# Tuning a nanobody against small nuclear ribonucleoprotein E

The binder in this run covers a patch of β-strands and adjoining loop on small nuclear ribonucleoprotein E, a core protein of the spliceosome. The surface mixes hydrophobic side chains with charged ones and leaves some backbone open to hydrogen bonding.

Target sequence: MSSHKATGKKSMLPPINLIFKYLQQQSPVTIWLYEQTQSRIQGKIRGFDEFMNIVIDDAVEISTKDGSKEELGRILLKGDNITLISSLDV

Starting nanobody: QVQLVQSGGGLVQAGGSLRLSCAASVRISDIEFIGWYRQAPGKQRELVADISSTGLTIYADSGKGRFTISRDNAKNTVYLQMNRLKPEDTAVYYCHAQLDNSRRGRAWGQGTQVTVSS

Here is the predicted structure of the unmutated complex.
């Protein structure tokens, strides 16, 4: 379950059933992080909890400035650091 | 350097249970992922179960529903409870720790043999 704060932070966390769909389908996702606009994470959701802490497998960090990539493998993303999750088009 | 010391394992009849333990030289809460892999003879090492610093658990399909990963932060120890064991669970089981989201902070335990007789 995502938490929504009324303190002026912007969050576009998807509903938990959509995150579950991405996990079941092993859909590649792109994840944008709060206050980290210079990069994004791509990978596959392996698990998540009700606080939207999310385990990403095959994770790659991609610079938005030059497109450079760093392979990270398995990572943990904290829910309050996630601004947006989207899937790649089918 | 993180040191991981494993205990448990051994010989058990099919249908039996074993609990593996892995003690870490650092606080478990400071380890991004700690968990278990296994390697049967002639096969590649495969994930069995993992637990994140926030307590999120991940299980491979092969042991799902039979294996439970847990941790005791006070003892800096992670456990793998294996129930309803099958001969195909026979392997060397390795504790593995990943300290952060980079690939550089990884450590392996020494391995423990689990043998399930039919």
């Amino acid at each position: 379950m995502s938490s929504h704060k009324a303190t002026g932070k912007k969050s576009m966390l998807p509903p938990i059933n959509l995150i579950f769909k991405y996990l079941q389908q092993q859909s590649p996702v792109t994840i944008w992080l709060y206050e980290q606009t210079q990069s994004r994470i791509q990978g596959k959701i392996r698990g998540f909890d009700e606080f939207m802490n999310i385990v990403i497998d095959d994770a790659v960090e991609i610079s938005t400035k030059d497109g450079s990539k760093e392979e990270l493998g398995r990572i943990l993303l904290k829910g309050d650091n996630i601004t947006l999750i989207s899937s790649l088009d089918v | 350097q993180v040191q991981l010391v494993q205990s448990g394992g051994g010989l058990v009849q099919a249908g039996g249970s074993l609990r593996l333990s892995c003690a870490a030289s650092v606080r478990i809460s400071d380890i991004e992922f700690i968990g278990w892999y296994r390697q049967a003879p002639g096969k590649q090492r495969e994930l069995v179960a993992d637990i994140s610093s926030t307590g999120l658990t991940i299980y491979a399909d092969s042991g799902k529903g039979r294996f439970t990963i847990s941790r005791d932060n006070a003892k800096n120890t992670v456990y793998l409870q294996m129930n309803r064991l099958k001969p195909e669970d026979t392997a060397v089981y390795y504790c593995h720790a990943q300290l952060d989201n980079s690939r550089r902070g990884r450590a392996w335990g020494q391995g423990t043999q689990v043998t399930v007789s039919s």

Residues are numbered sequentially along each chain, not by an antibody scheme. All structures and outcomes here are computed predictions, and none has been tested in the lab.

At the start, the nanobody's CDR1 lies against the target's V55 and its R74 to L76 stretch. CDR2 reaches across target R46 to D49 and forms a salt bridge with R74, while CDR3 hydrogen-bonds to the backbone of R74 and L76. Each round makes a change to the incumbent, the best design so far, and is compared with it.

## Round 1: S53N

S53N, in CDR2, decreases predicted affinity. The binder's serine only grazes target L76, and with asparagine there the complex can no longer be modelled with confidence. The larger side chain may fit poorly, but so faint an original contact says little about the cause. The starting design remains the incumbent.

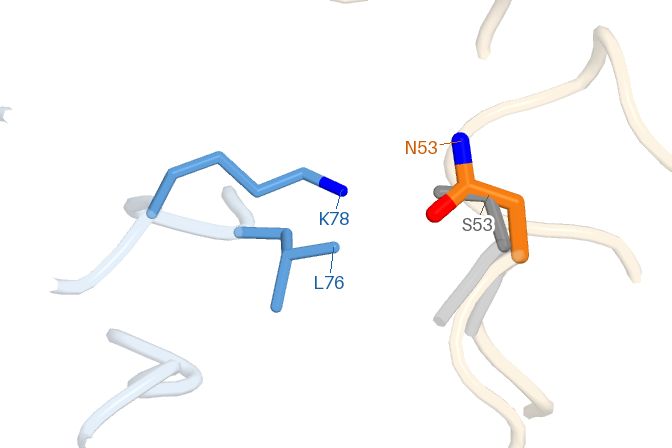
S53N near target L76 and K78, with the old side chain in gray, the new one in orange and target residues in blue. Each close-up shows one of several predicted models, with close polar atoms joined by dashes; the description keeps to bonds found in a majority of the models.

## Round 2: E32I

With E32I in CDR1, the modelled interaction gets stronger. The glutamate rests against target L76, whereas the isoleucine only brushes it, so closer packing does not explain the gain. One possibility is that removing a charge beside a hydrophobic residue helps. E32I is carried forward.

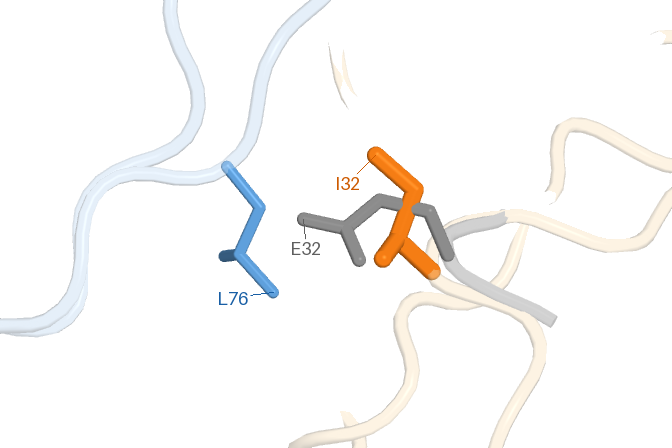
E32I shown beside target L76.

## Round 3: L56R

L56R scores far below the incumbent. This CDR2 leucine lies against target F48, D49 and V55, and the arginine variant has no reliable placement. Although D49 might seem a natural partner for a positive charge, the spot is largely hydrophobic and probably suits a long, charged side chain badly. The leucine stays.

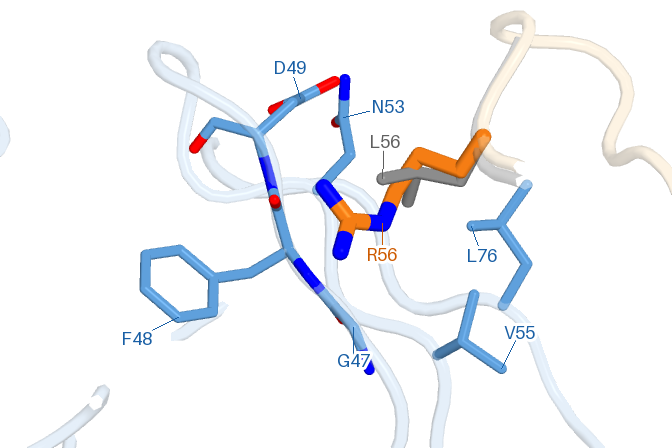
L56R laid onto the earlier design's pose, with target F48, D49 and V55 among the residues drawn.

## Round 4: N101Q

Predicted affinity falls sharply with N101Q in CDR3. The asparagine leans on target I75 and hydrogen-bonds to the backbone of L76. Glutamine keeps the I75 contact but loses the bond, suggesting that an extra methylene carries the amide out of position. Binder T54 also parts from target K78, and binder R103 from target L72. The change is dropped.

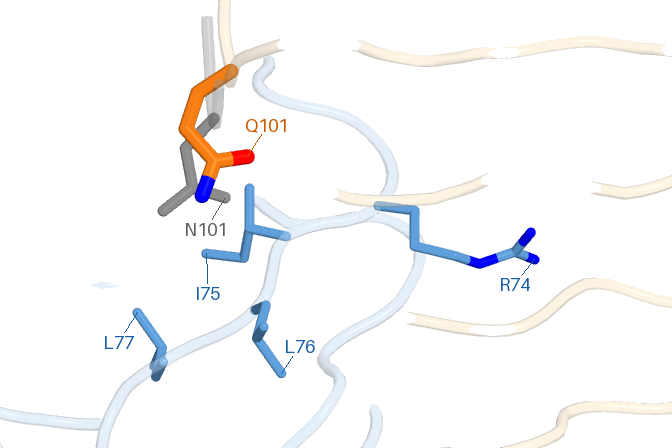
N101Q alongside target R74, I75, L76 and L77.

## Round 5: S53G

S53G is expected to reduce affinity greatly. The serine's light touch on target L76 disappears, and glycine makes no lasting contact, although binder I32 now settles against L76. The contacts hardly account for a loss this large. Since asparagine also fares worse here, serine may help to hold the shape of CDR2, and it is retained.

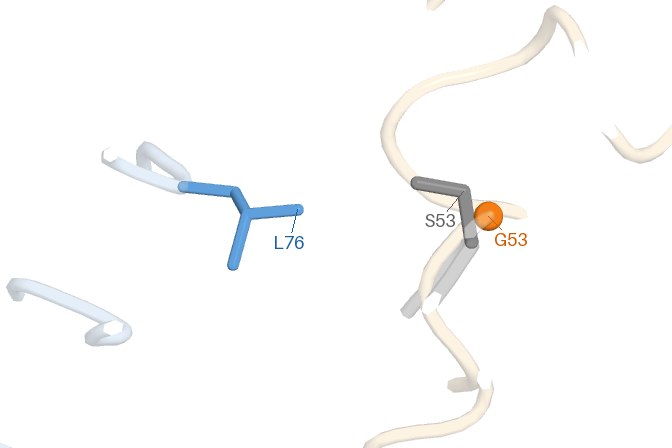
S53G shown with target L76.

## Round 6: D50S

The modelled interaction gets much weaker with D50S. This CDR2 aspartate forms the salt bridge with target R74, which a short, neutral serine cannot replace, and the variant's binding mode is uncertain. The charge pair seems to help fix the nanobody in place, so D50 stays.

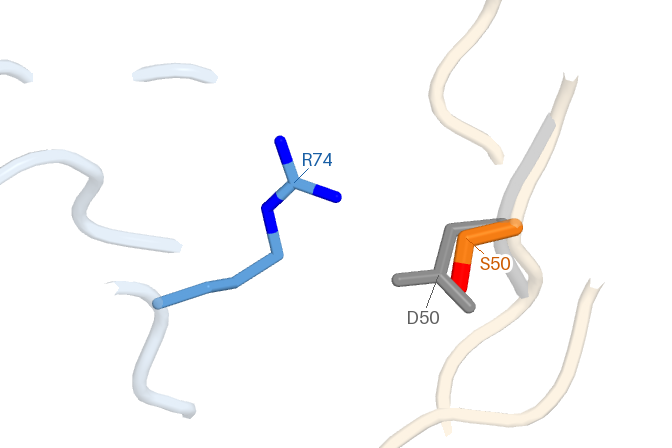
D50S laid onto the earlier design's pose, next to target R74.

## Round 7: N101L

N101L is far inferior by the score. Leucine is close to asparagine in size and could in principle sit against target I75, but its side chain cannot hydrogen-bond to the L76 backbone. No dependable complex emerges. As with glutamine, the missing bond is a likely cause, and the incumbent stands.

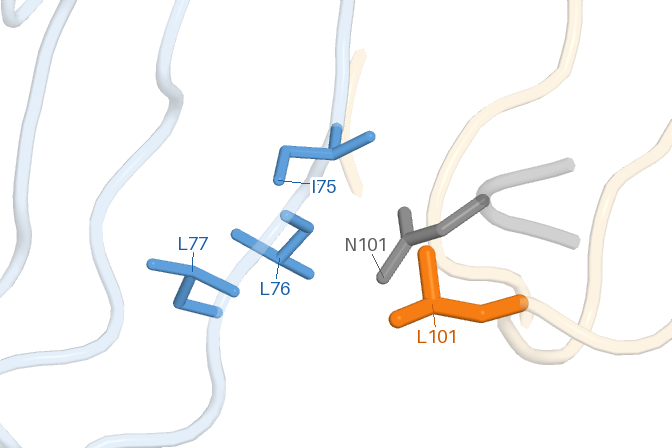
N101L with target I75, L76 and L77.

## Round 8: D50E

D50E leaves predicted affinity about the same. Glutamate preserves the salt bridge with target R74 despite its extra length, perhaps because the flexible arginine can adjust. Taken with the serine result, this suggests that the negative charge matters more than its exact reach. With nothing gained, the incumbent keeps its aspartate.

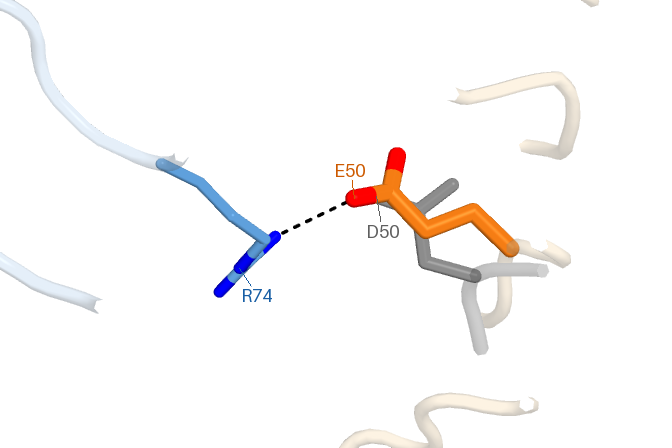
D50E shown with target R74.

## Round 9: Q98Y

Q98Y, in CDR3, brings a large decrease in predicted affinity. The glutamine hydrogen-bonds to the backbone of target R74, while the tyrosine variant cannot be positioned with any certainty. A bulky, rigid ring is unlikely to put its hydroxyl where the amide was, and may also crowd the interface. Q98 is kept.

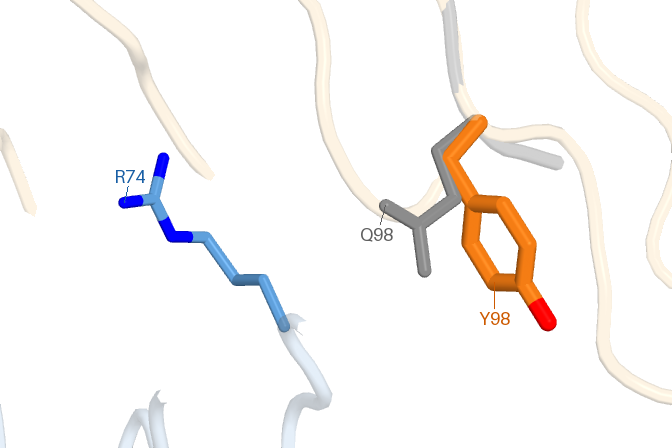
Q98Y laid onto the earlier design's pose, beside target R74.

## Round 10: S52A

S52A in CDR2 is expected to enhance affinity. The serine sits against target L76, which the alanine touches only lightly, while binder I32 comes into fuller contact with that leucine. Binder T54 loses target K78, and binder L56 loses target V55. These mixed shifts offer no clear explanation, though removing a hydroxyl beside a hydrophobic side chain may help. The incumbent is now E32I/S52A.

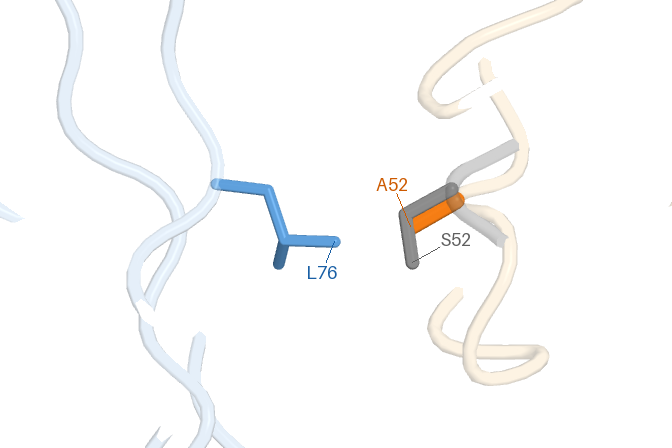
S52A next to target L76.

## Round 11: T54D

With T54D, the design scores far below the incumbent. By now this CDR2 threonine rests on target N53. Aspartate hydrogen-bonds to that residue, but it also brings a negative charge close to target D49. Repulsion between the carboxylates probably outweighs the new bond, and the change is discarded.

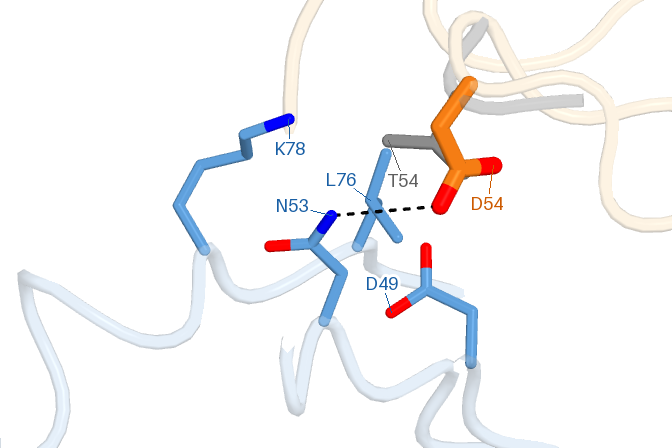
T54D among target D49, N53, L76 and K78.

## Round 12: N101A

N101A makes the modelled interaction much weaker. Alanine has no amide for the backbone of target L76 and less surface to offer I75, and the variant finds no convincing position on the target. Excess bulk cannot be the trouble this time, which again points to the lost hydrogen bond. The asparagine remains.

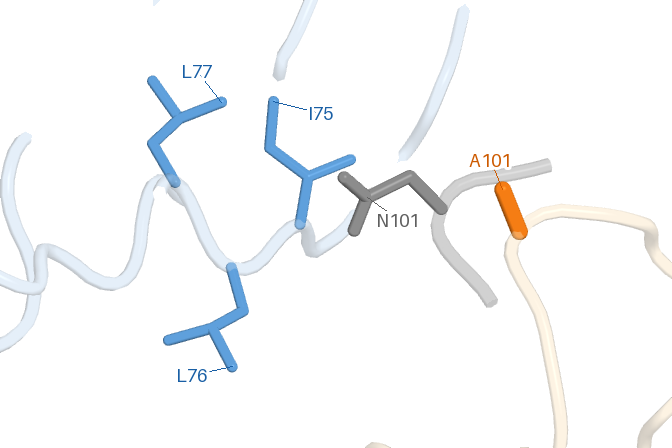
N101A shown with target I75, L76 and L77.

## Round 13: S53W

Predicted affinity drops steeply with S53W. In place of a serine that just skims target L76, the binder has a large indole ring, and the modelled complex becomes unreliable. Crowding is plausible, but glycine loses too, so size cannot be the whole story. A role for serine in shaping the loop would fit all three substitutions. The incumbent is unchanged.

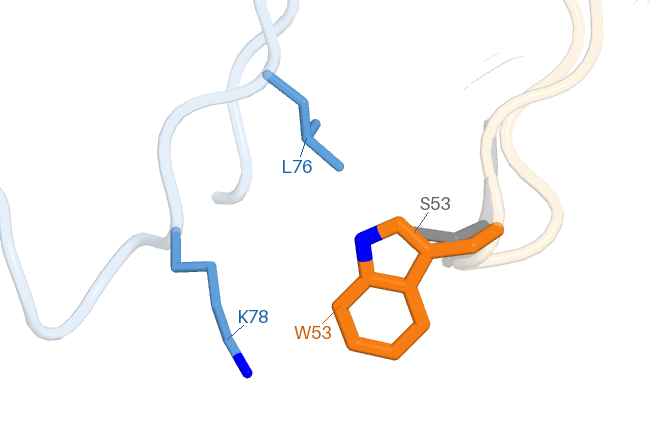
S53W near target L76 and K78.

## Round 14: L56I

L56I is superior to the incumbent by the score. The leucine covers target G47, F48 and D49. Isoleucine keeps those contacts and extends to target N53 and V55, while binder T54 gains contact with target L76. The two side chains are equal in size and similarly hydrophobic, so branching nearer the backbone probably gives a better fit to these strands. The incumbent becomes E32I/S52A/L56I.

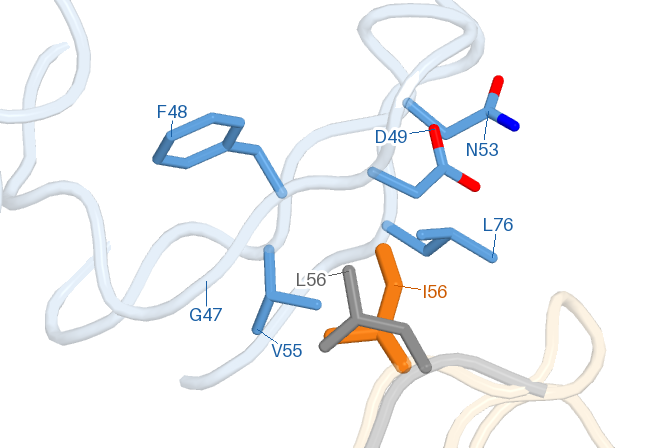
L56I with target G47, F48, D49, N53, V55 and L76.

## Round 15: R106Q

R106Q, in CDR3, scores about level with the incumbent. The arginine hydrogen-bonds to the backbone of target L72, whereas glutamine makes no persistent contact. This bond evidently adds little, perhaps because a flexible side chain at the edge of the interface is nearly as well off in water. The change is not adopted.

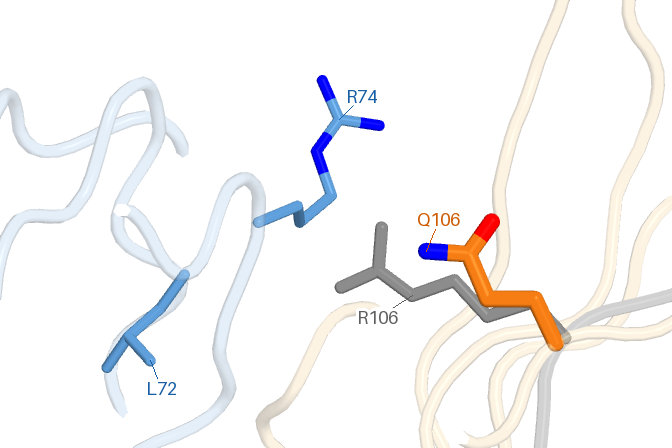
R106Q beside target L72 and R74.

## Round 16: N101G

A large reduction in affinity is expected from N101G. Glycine gives up both the contact with target I75 and the hydrogen bond to the L76 backbone. The effects spread, as binder I58 separates from target R74 and binder R106 loses its bond to target L72. The asparagine appears to steady the interface beyond its own neighbors, and it stays.

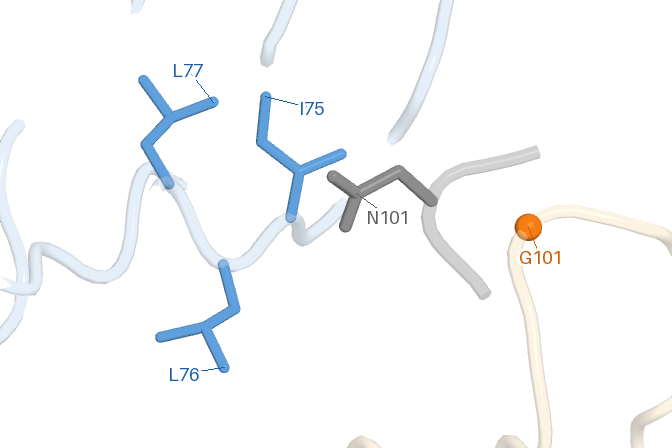
N101G alongside target I75, L76 and L77.

## Round 17: F33W

F33W in CDR1 proves far inferior by the score. The phenylalanine nestles among target V55, R74, I75 and L76, at the heart of the interface. With tryptophan, the prediction settles on no trustworthy arrangement. Aromatic character is preserved, so the likely problem is a larger ring in a space that is already filled. F33 is retained.

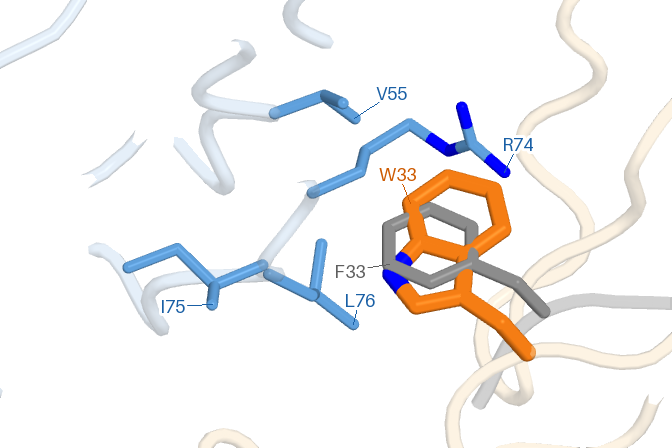
F33W among target V55, R74, I75 and L76.

## Round 18: I56H

I56H sharply decreases predicted affinity. Isoleucine spans target G47, F48, D49, N53 and V55, but histidine holds on to G47 alone. Binder A52 also loses target L76, and binder I58 loses target V55. A flat, polar ring seems a poor substitute for a branched hydrocarbon here, in keeping with the arginine result. The isoleucine stays.

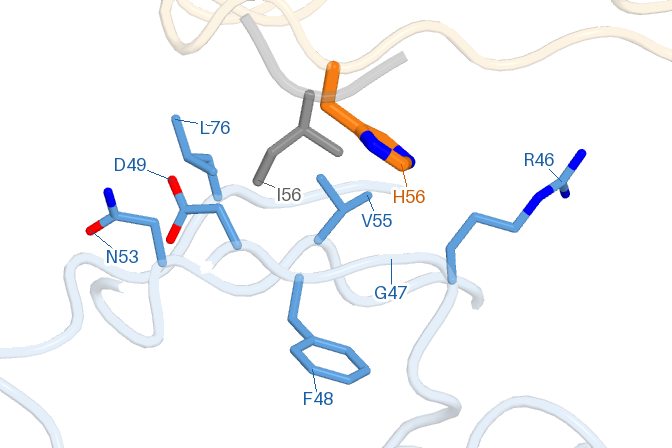
I56H with target G47, F48, D49, N53 and V55 among the residues drawn.

## What this target wants from a binder

The best design overall is E32I/S52A/L56I. It scores far above the starting nanobody, and its interface is predicted with confidence.

Final sequence: QVQLVQSGGGLVQAGGSLRLSCAASVRISDIIFIGWYRQAPGKQRELVADIASTGITIYADSGKGRFTISRDNAKNTVYLQMNRLKPEDTAVYYCHAQLDNSRRGRAWGQGTQVTVSS

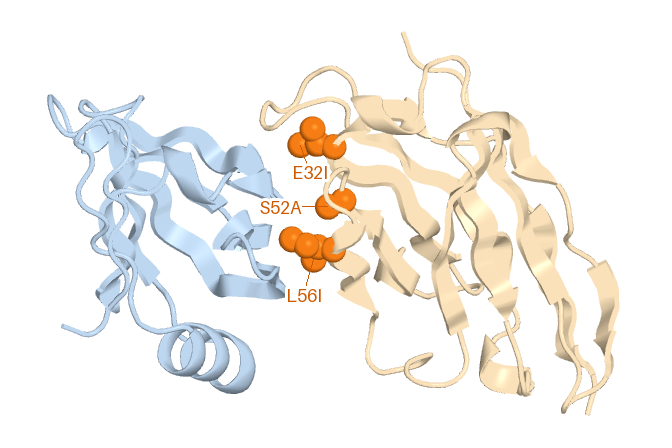
The final complex, with the target in pale blue, the binder in pale orange and the side chains that differ from the start as orange spheres.

The predictions favor closely fitted hydrophobic side chains over the target's strands. Binder F33 sits against target V55 and R74 to L76, where phenylalanine does much better than tryptophan. At binder position 56, isoleucine covers target G47 to D49, N53 and V55, and is preferred to leucine and especially to arginine or histidine. Near target L76, nonpolar isoleucine at binder position 32 and alanine at 52 are favored, though the contacts leave the reason open.

They also favor a few precise polar partners. Target R74 calls for a negative charge at binder position 50, from either aspartate or glutamate. The target backbone at R74 and L76 is met by binder Q98 and N101, and every replacement tried for these amides scores far lower, even the conservative N101Q. By contrast, the bond from binder R106 to target L72 appears dispensable. Binder I58 and Y59 at target R46, and binder R103 at target E71, complete the modelled interface, but these positions are never varied.

The changes to avoid, by these predictions, are extra bulk at the center, a negative charge at binder position 54 beside target D49, and loss of the salt bridge or the central backbone hydrogen bonds. Binder S53 is also best left alone: it scarcely meets the target, yet both smaller and larger replacements reduce predicted affinity.